A loop glutamate anchors this site on an ankyrin repeat domain-containing protein from Peronosporaceae: both chains of the starting antibody Fv touch it, and a tryptophan lies two residues along. Nothing here has been assayed, so all structures and effects on binding are computed predictions.

Target: MKKGDVSWRSKQRAFLDAAADGNLAAVDTWLEGRDDGKGDVNATMGEGWTALQYAVAHARLAIVQRLLQESAIDLNATTM

Starting Fv: VH: QVQLVQSGAEVKKPGSSVKVSCKASGGDILSQPMSWVRQAPGQGLEWMGGILPVVGTANYAQKFQGRVTITADESSAYMELSSLRSEDTAVYYCATREYIGLEAVNAYWGQGTLVTVSS VL: DIQMTQSPSTLSASVGDRVTITCRASQNIDGDLAWYQQKPGKAPNLLIYKASTQHTGVPSRFSGSGSGTEFTLTISSLQPDDLATYYCQQYDDKMTFGQGTKVEVK

Backbone model:
């Protein structure tokens, strides 16, 4: 399944919302992947904010720690 | 509840820069993105970019990359547009989303700042 | 960038008429679409988000529908207070507004 299809975009929205809300299980669902592939840890929607930036902005420590485990994480997206 | 109050109207010469401020009060809105949207007279709305104030990171629309700088402090966001031209004459709005939902939609808007660029 | 095309550009209708405004995206944006109302001299006011969800306090006569690339804002019974320009906005990738639909009330 391609990353630009309807299902993929809905999952991408859910991932970013989960990072802001502190929902670790939903973050794990995106990052661990499924039959349709792993989610991009640096995915953005709308104005271009990443999950890491949202997690930092909302002080979601567990989410930040989880995201930092990903080798592909873009650490230059924040000023922490 | 949430209020965004912008700086006053400005008249600028071509080639100069303008910096518009947007003071936020009420709620914890600076943990959400703050967007800048402009509207030329008689024209539609155009997103310029935004900032996530707590993190300090700004993102820009491709059209404005290189000419616009968006910054923030604890209570305000700022948009500076350089190398002004007559077609930059517009009302400039700051706007922010509601805290919950994280949809990139703007529920709260400043009153607008008219910037007129003329020789 | 995702282009948003509204139609019509201008419409004139009578009080009580059903008004329909269409917005088309240049690519699939799922339901990541908002509608705004802007009255002369005022900032835009959020009406609808997620294609069909009314923002708090918006009169029930305003409704949204659609998904993917084609979206509709409907005013079930036009009121004098609905004199405004209406904009759609996608928020799937960056923010892009339609060019606006000016609604004139006879």
């Amino acid at each position: 399944m391609k990353k630009g299809d309807v299902s993929w975009r809905s999952k991408q929205r859910a991932f970013l919302d989960a990072a802001a809300d502190g929902n670790l299980a939903a973050v794990d669902t995106w990052l661990e992947g499924r039959d349709d592939g792993k989610g991009d840890v640096n995915a953005t929607m709308g104005e271009g904010w990443t999950a890491l930036q949202y997690a930092v902005a909302h002080a979601r420590l567990a989410i930040v720690q989880r995201l930092l485990q990903e080798s592909a994480i873009d650490l230059n997206a924040t000023t922490m | 509840q949430v209020q965004l109050v912008q700086s006053g109207a400005e008249v600028k010469k071509p080639g100069s820069s303008v910096k518009v401020s947007c003071k936020a009060s009420g709620g914890d809105i600076l943990s959400q993105p703050m967007s800048w949207v402009r509207q030329a007279p008689g024209q539609g709305l155009e997103w310029m970019g935004g900032i996530l104030p707590v993190v300090g990171t700004a993102n820009y629309a491709q059209k404005f990359q290189g000419r616009v700088t968006i910054t923030a402090d604890e209570s305000s966001a700022y948009m500076e547009l350089s190398s002004l031209r007559s077609e930059d004459t517009a009302v400039y709005y700051c706007a922010t989303r509601e805290y919950i939902g994280l949809e990139a939609v703007n529920a709260y808007w400043g009153q607008g700042t008219l910037v007129t660029v003329s020789s | 960038d995702i282009q948003m095309t509204q139609s019509p550009s201008t419409l004139s209708a009578s009080v009580g008429d059903r008004v329909t405004i269409t917005c088309r995206a240049s690519q699939n944006i799922d339901g990541d679409l908002a509608w705004y109302q802007q009255k002369p001299g005022k900032a835009p006011n959020l009406l609808i988000y997620k294609a069909s969800t009314q923002h708090t306090g918006v009169p029930s006569r305003f409704s949204g529908s659609g998904s993917g690339t084609e979206f509709t804002l409907t005013i079930s019974s036009l009121q004098p207070d609905d004199l405004a320009t209406y904009y759609c906005q996608q928020y799937d990738d960056k923010m892009t507004f339609g060019q606006g639909t000016k609604v004139e009330v006879k």

Numbering runs sequentially along each chain. Binder residues are marked heavy or light, and the rest, like that E47 and W49, are the target's. The parent is the best design so far.

Step 1. Think of heavy V to I at position 55 as neutral for predicted binding. This CDR-H2 valine touches Q53, V56, A57 and T78 and makes a backbone hydrogen bond to T79. Isoleucine keeps only Q53 and V56, and valine stays.

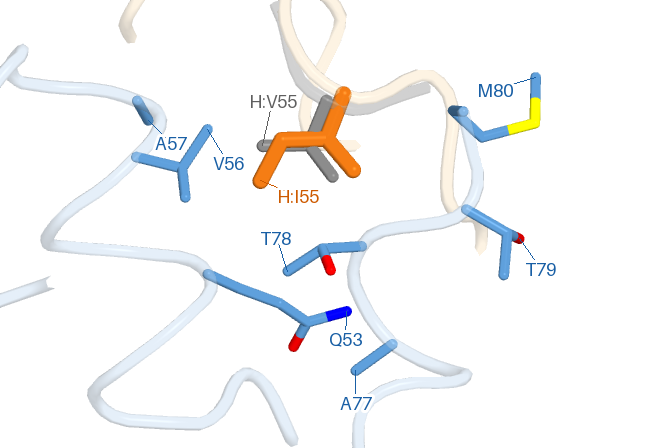
Heavy V to I at position 55 near Q53, V56 and T78, with the old side chain gray, the new orange and target residues blue. Dashes in these pictures mark polar contacts in a single prediction; the text counts only contacts that most of the models share.

Step 2. Relative to the parent, light K to Y at position 94 is predicted to bind about the same. Tyrosine adds contact with E47, while the CDR-L3 hydrogen bond to G46, made between backbones, survives. Lysine stays.

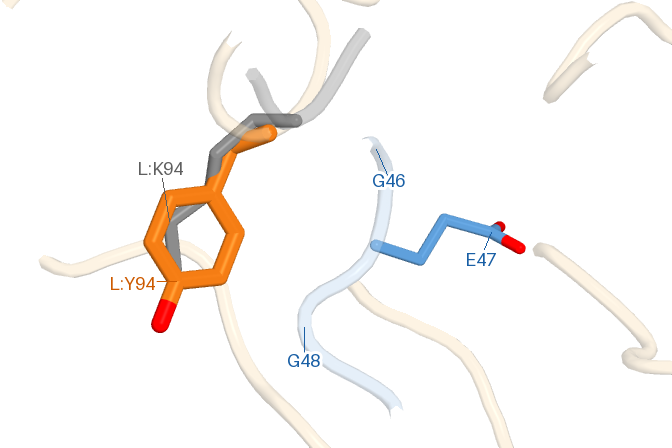
Light K to Y at position 94 beside G46, E47 and G48.

Step 3. The heavy G to R change at position 101 seems to help predicted binding, and is carried forward. Either residue only grazes D17 from CDR-H3, so the contacts don't explain the gain. A positive charge may suit the helix bearing D17 and D21.

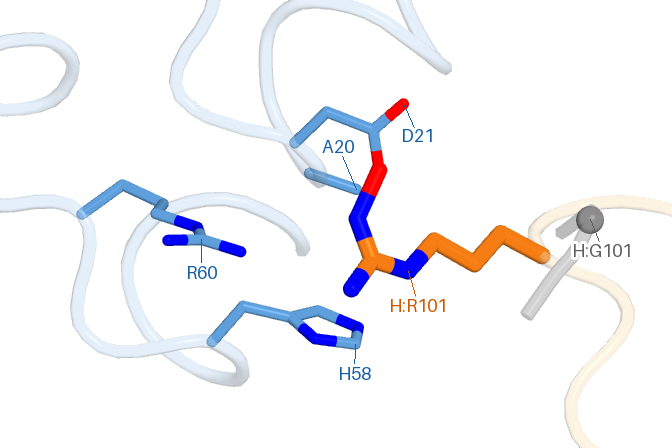
Heavy G to R at position 101 near A20, D21, H58 and R60.

Step 4. Think of light D to S at position 92 as an even trade in the prediction. This CDR-L3 position gives up its packing and salt bridge with R9 but retains a backbone bond to G46, suggesting the charge is dispensable. The parent stands.

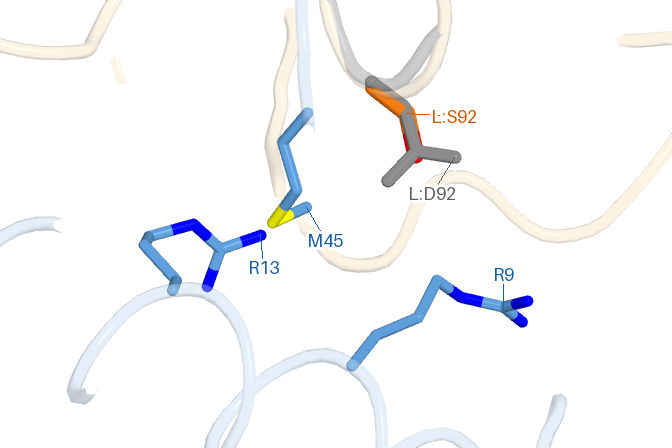
Light D to S at position 92 near R9, R13 and M45.

Step 5. Against the parent, heavy N to Q at position 59 is expected to bind worse, and is dropped. The CDR-H2 asparagine hydrogen-bonds to the backbone of E47 and G48, whereas glutamine merely rests against that loop. Bonds from heavy W47 to E47 and heavy T57 to A77 also go. The extra methylene probably pushes the amide out of register.

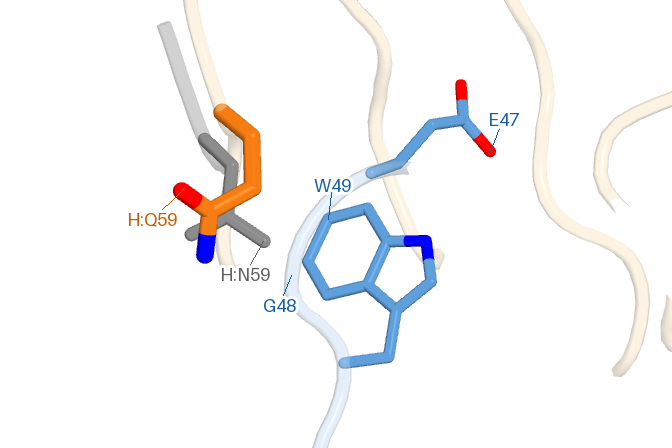
Heavy N to Q at position 59 beside E47, G48 and W49.

Step 6. The light K to Y change at position 94, retried with heavy R101 present, seems to hurt modelled binding. Tyrosine again keeps the G46 bond and touches E47, so the contacts leave the different outcome unexplained. It is not kept.

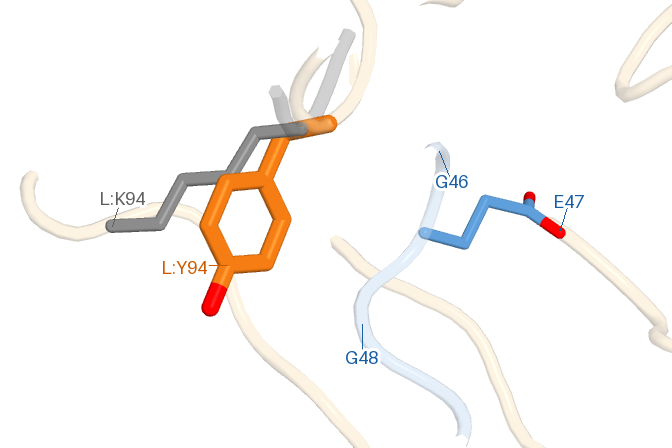
Light K to Y at position 94 against G46, E47 and G48.

Step 7. Think of heavy I to G at position 51 as a large predicted downgrade, with no reliable bound structure. Isoleucine hardly reaches W49, so its job is probably to brace CDR-H2, which glycine would leave loose. Isoleucine stays.

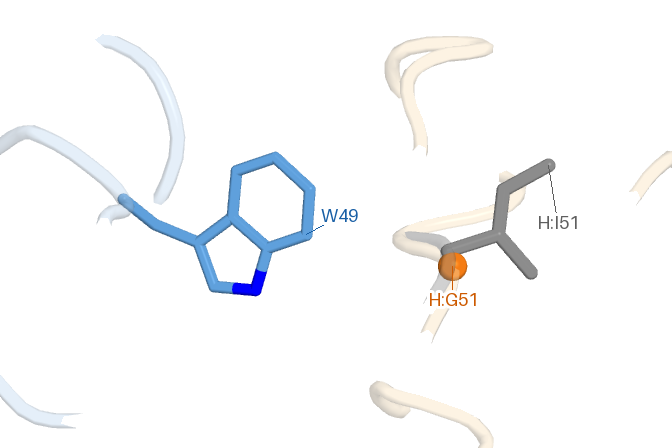
Heavy I to G at position 51 near the target's W49.

Step 8. Relative to the parent, heavy P to Y at position 33 is predicted to bind worse, and is discarded. The CDR-H1 proline lies against W49. Tyrosine meets Y54 instead, and hydrogen bonds from heavy W47 to E47 and heavy V55 to T79 disappear. The ring may be too big for this spot.

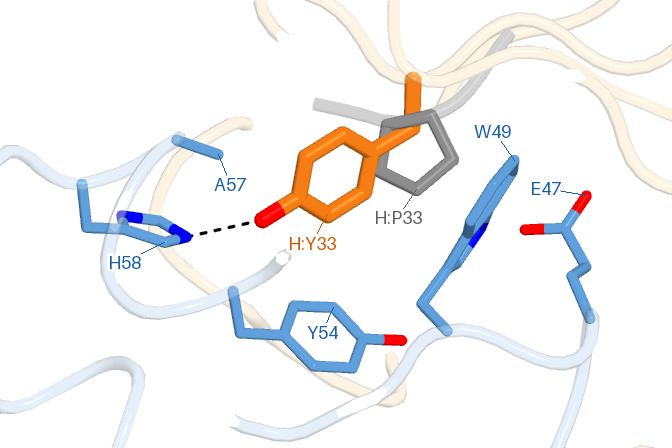
Heavy P to Y at position 33 among E47, W49 and Y54.

Step 9. The light D to M change at position 92 seems to do nothing for computed binding, so aspartate remains. Methionine keeps the R9 packing and the G46 bond, while light D30 takes over the salt bridge to R9. As with serine, an acid here looks optional.

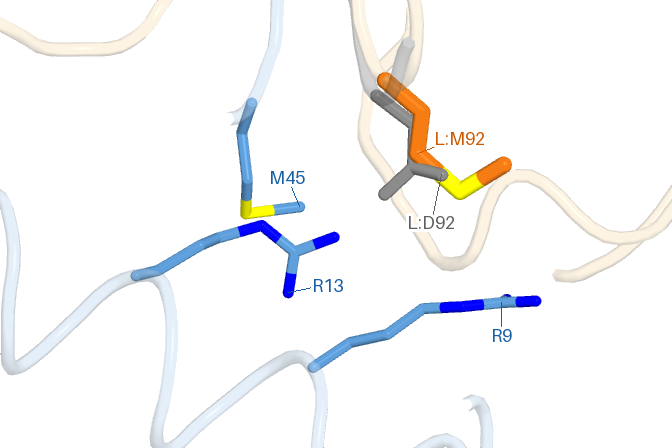
Light D to M at position 92 near R9, R13 and M45.

Step 10. Think of heavy L to E at position 52 as a severe downgrade to predicted binding. The CDR-H2 leucine nestles against W49, Q53 and A57, and the variant cannot be placed with confidence. Burying a carboxylate in that largely nonpolar patch is the likely cost. Leucine stays.

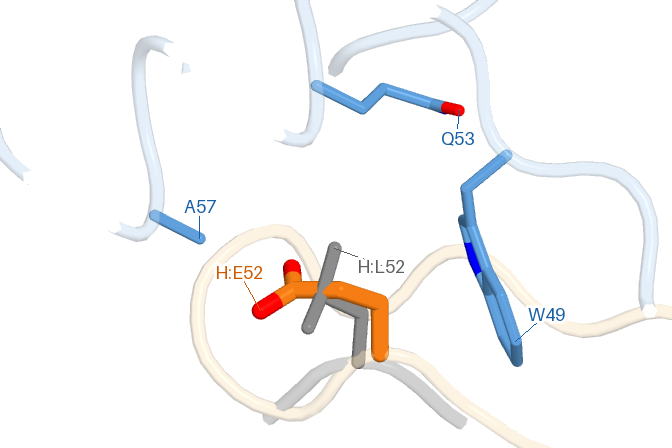
Heavy L to E at position 52, overlaid on the parent's pose, with W49, Q53 and A57.

Step 11. Compared with the parent, heavy S to F at position 31 is expected to bind worse, and is set aside. Serine only skims A57 and H58 from CDR-H1. Phenylalanine settles on A57 and contacts appear elsewhere, but heavy W47 loses E47 and heavy L52 loses Q53. Bulk at the rim may unseat the centre.

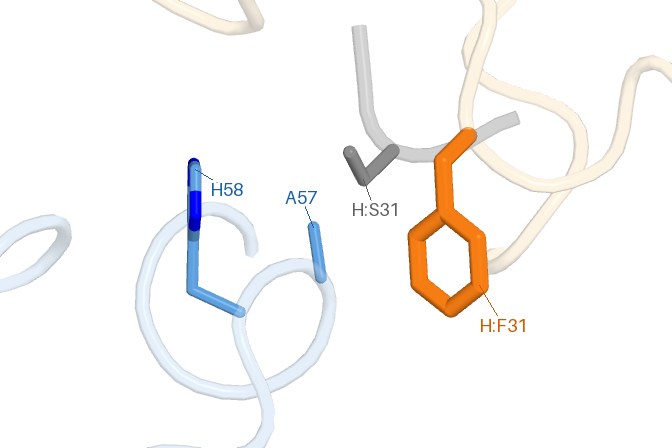
Heavy S to F at position 31 beside A57 and H58.

Step 12. The paired heavy changes, T to Y at position 57 and R to Y at position 97, seem to hurt predicted binding badly. In the parent, threonine touches W49 and bonds to the A77 backbone, while arginine forms a salt bridge with E47. The variant yields no trustworthy complex, and neither replacement is kept. Crowding in CDR-H2 or the lost CDR-H3 charge could be responsible.

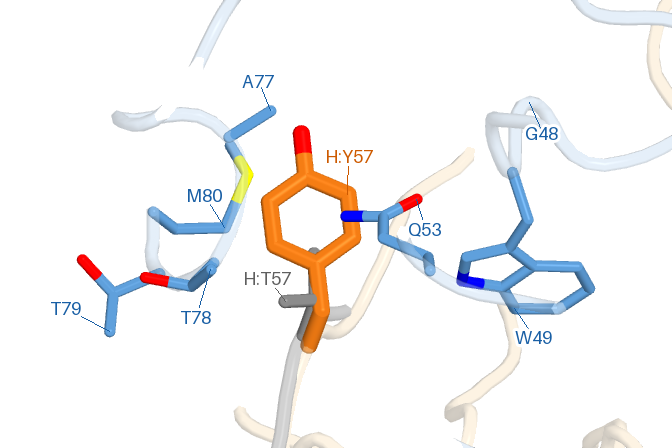
Heavy T to Y at position 57 near W49, Q53 and A77.

Step 13. Think of light K to G at position 94 as a predicted upgrade, and it joins the parent. The backbone bond to G46 persists, and light Y91 adds another. Glycine may let CDR-L3 fit the target loop in a way that lysine and tyrosine do not.

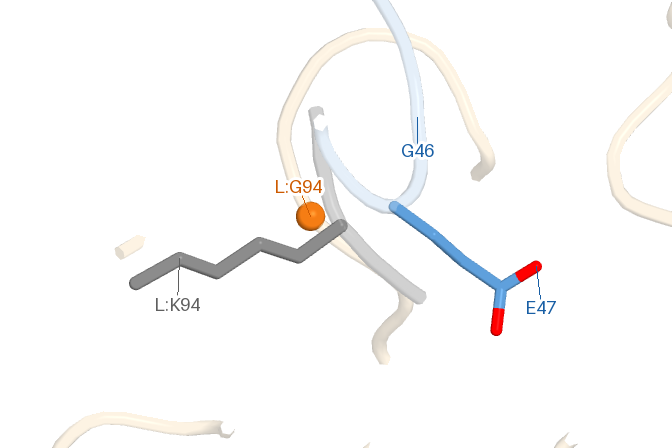
Light K to G at position 94 beside G46 and E47.

Step 14. Relative to the parent, heavy P to I at position 33 with heavy A to V at position 104 is predicted to bind better, and both carry forward. Isoleucine holds the W49 contact, while valine gives up alanine's contact with E47. Elsewhere in CDR-H3, heavy Y99 gains a hydrogen bond to R60 and heavy I100 meets Y54 and A57, as heavy R97 and L102 let go of Y54. The loop appears to resettle, but neither replacement can be credited alone.

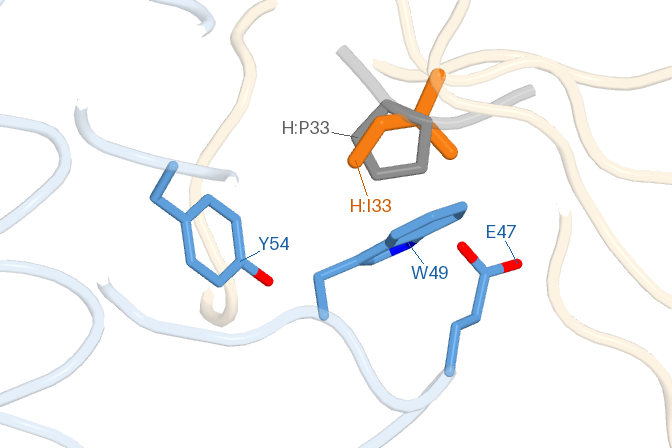
Heavy P to I at position 33 among E47, W49 and Y54.

Step 15. The heavy N to F change at position 106 seems to make no difference to modelled binding. The CDR-H3 asparagine has no lasting target contact. Phenylalanine reaches E47, but a nonpolar ring presumably offers that acid little. Asparagine stays.

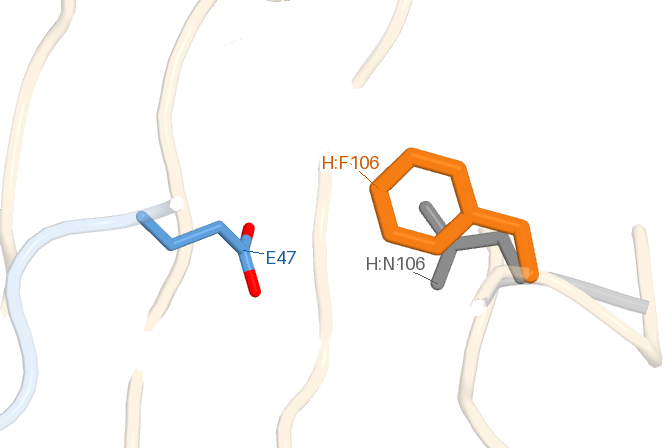
Heavy N to F at position 106 near the target's E47.

Step 16. Think of heavy L to Q at position 102 with light M to F at position 95 as neutral in the prediction. Glutamine trades R13 for L16 and hydrogen-bonds to Y54, while phenylalanine adds G46 to methionine's E47 contact. Losses elsewhere, including heavy Y99's bond to R60, may offset these gains. Neither is kept.

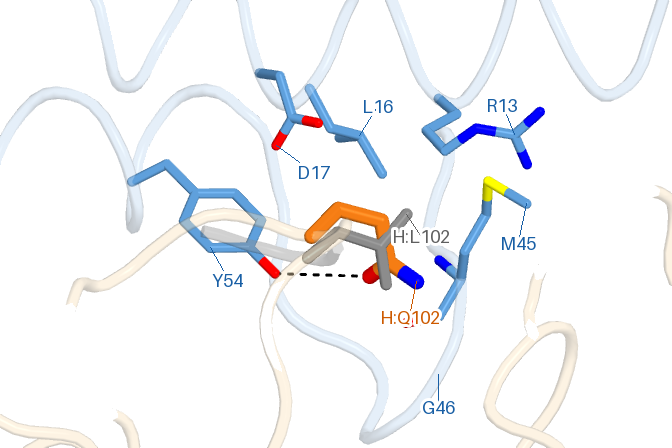
Heavy L to Q at position 102 among R13, L16, D17, M45 and Y54.

The best design carries heavy I33, R101 and V104 and light G94. It is predicted to bind far better than the start, with moderate confidence in the interface.

Final Fv: VH: QVQLVQSGAEVKKPGSSVKVSCKASGGDILSQIMSWVRQAPGQGLEWMGGILPVVGTANYAQKFQGRVTITADESSAYMELSSLRSEDTAVYYCATREYIRLEVVNAYWGQGTLVTVSS VL: DIQMTQSPSTLSASVGDRVTITCRASQNIDGDLAWYQQKPGKAPNLLIYKASTQHTGVPSRFSGSGSGTEFTLTISSLQPDDLATYYCQQYDDGMTFGQGTKVEVK

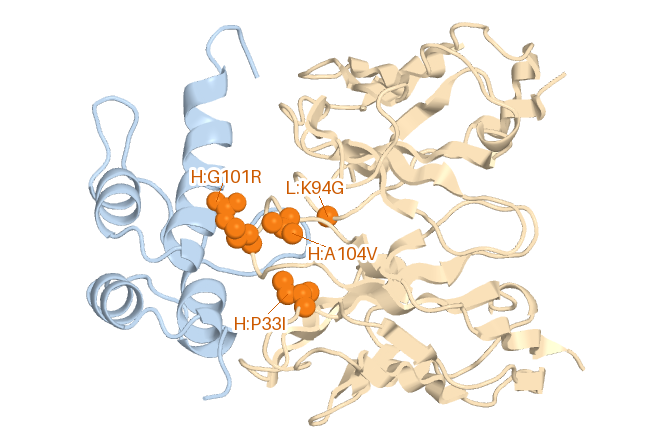
The final complex, target pale blue and binder pale orange, with changed side chains as orange spheres.

The predictions favor surrounding E47 with a positive charge from heavy R97 and hydrogen bonds from heavy S35 and W47, while the short amide of heavy N59 holds the loop backbone. Around W49 they prefer aliphatic side chains at heavy 33 and 52. Against G46 they favor CDR-L3 backbone bonds, with glycine at light 94. Complementary charges line the nearby helix: in the final model heavy R101 pairs with D17 and D21, and light-chain aspartates with R9 and R13, though light 92 tolerates losing its charge. By the same predictions, avoid glycine at heavy 51, an acid at heavy 52, a longer amide at heavy 59, aromatic bulk at heavy 31 or 33, and tyrosines at heavy 57 and 97 together.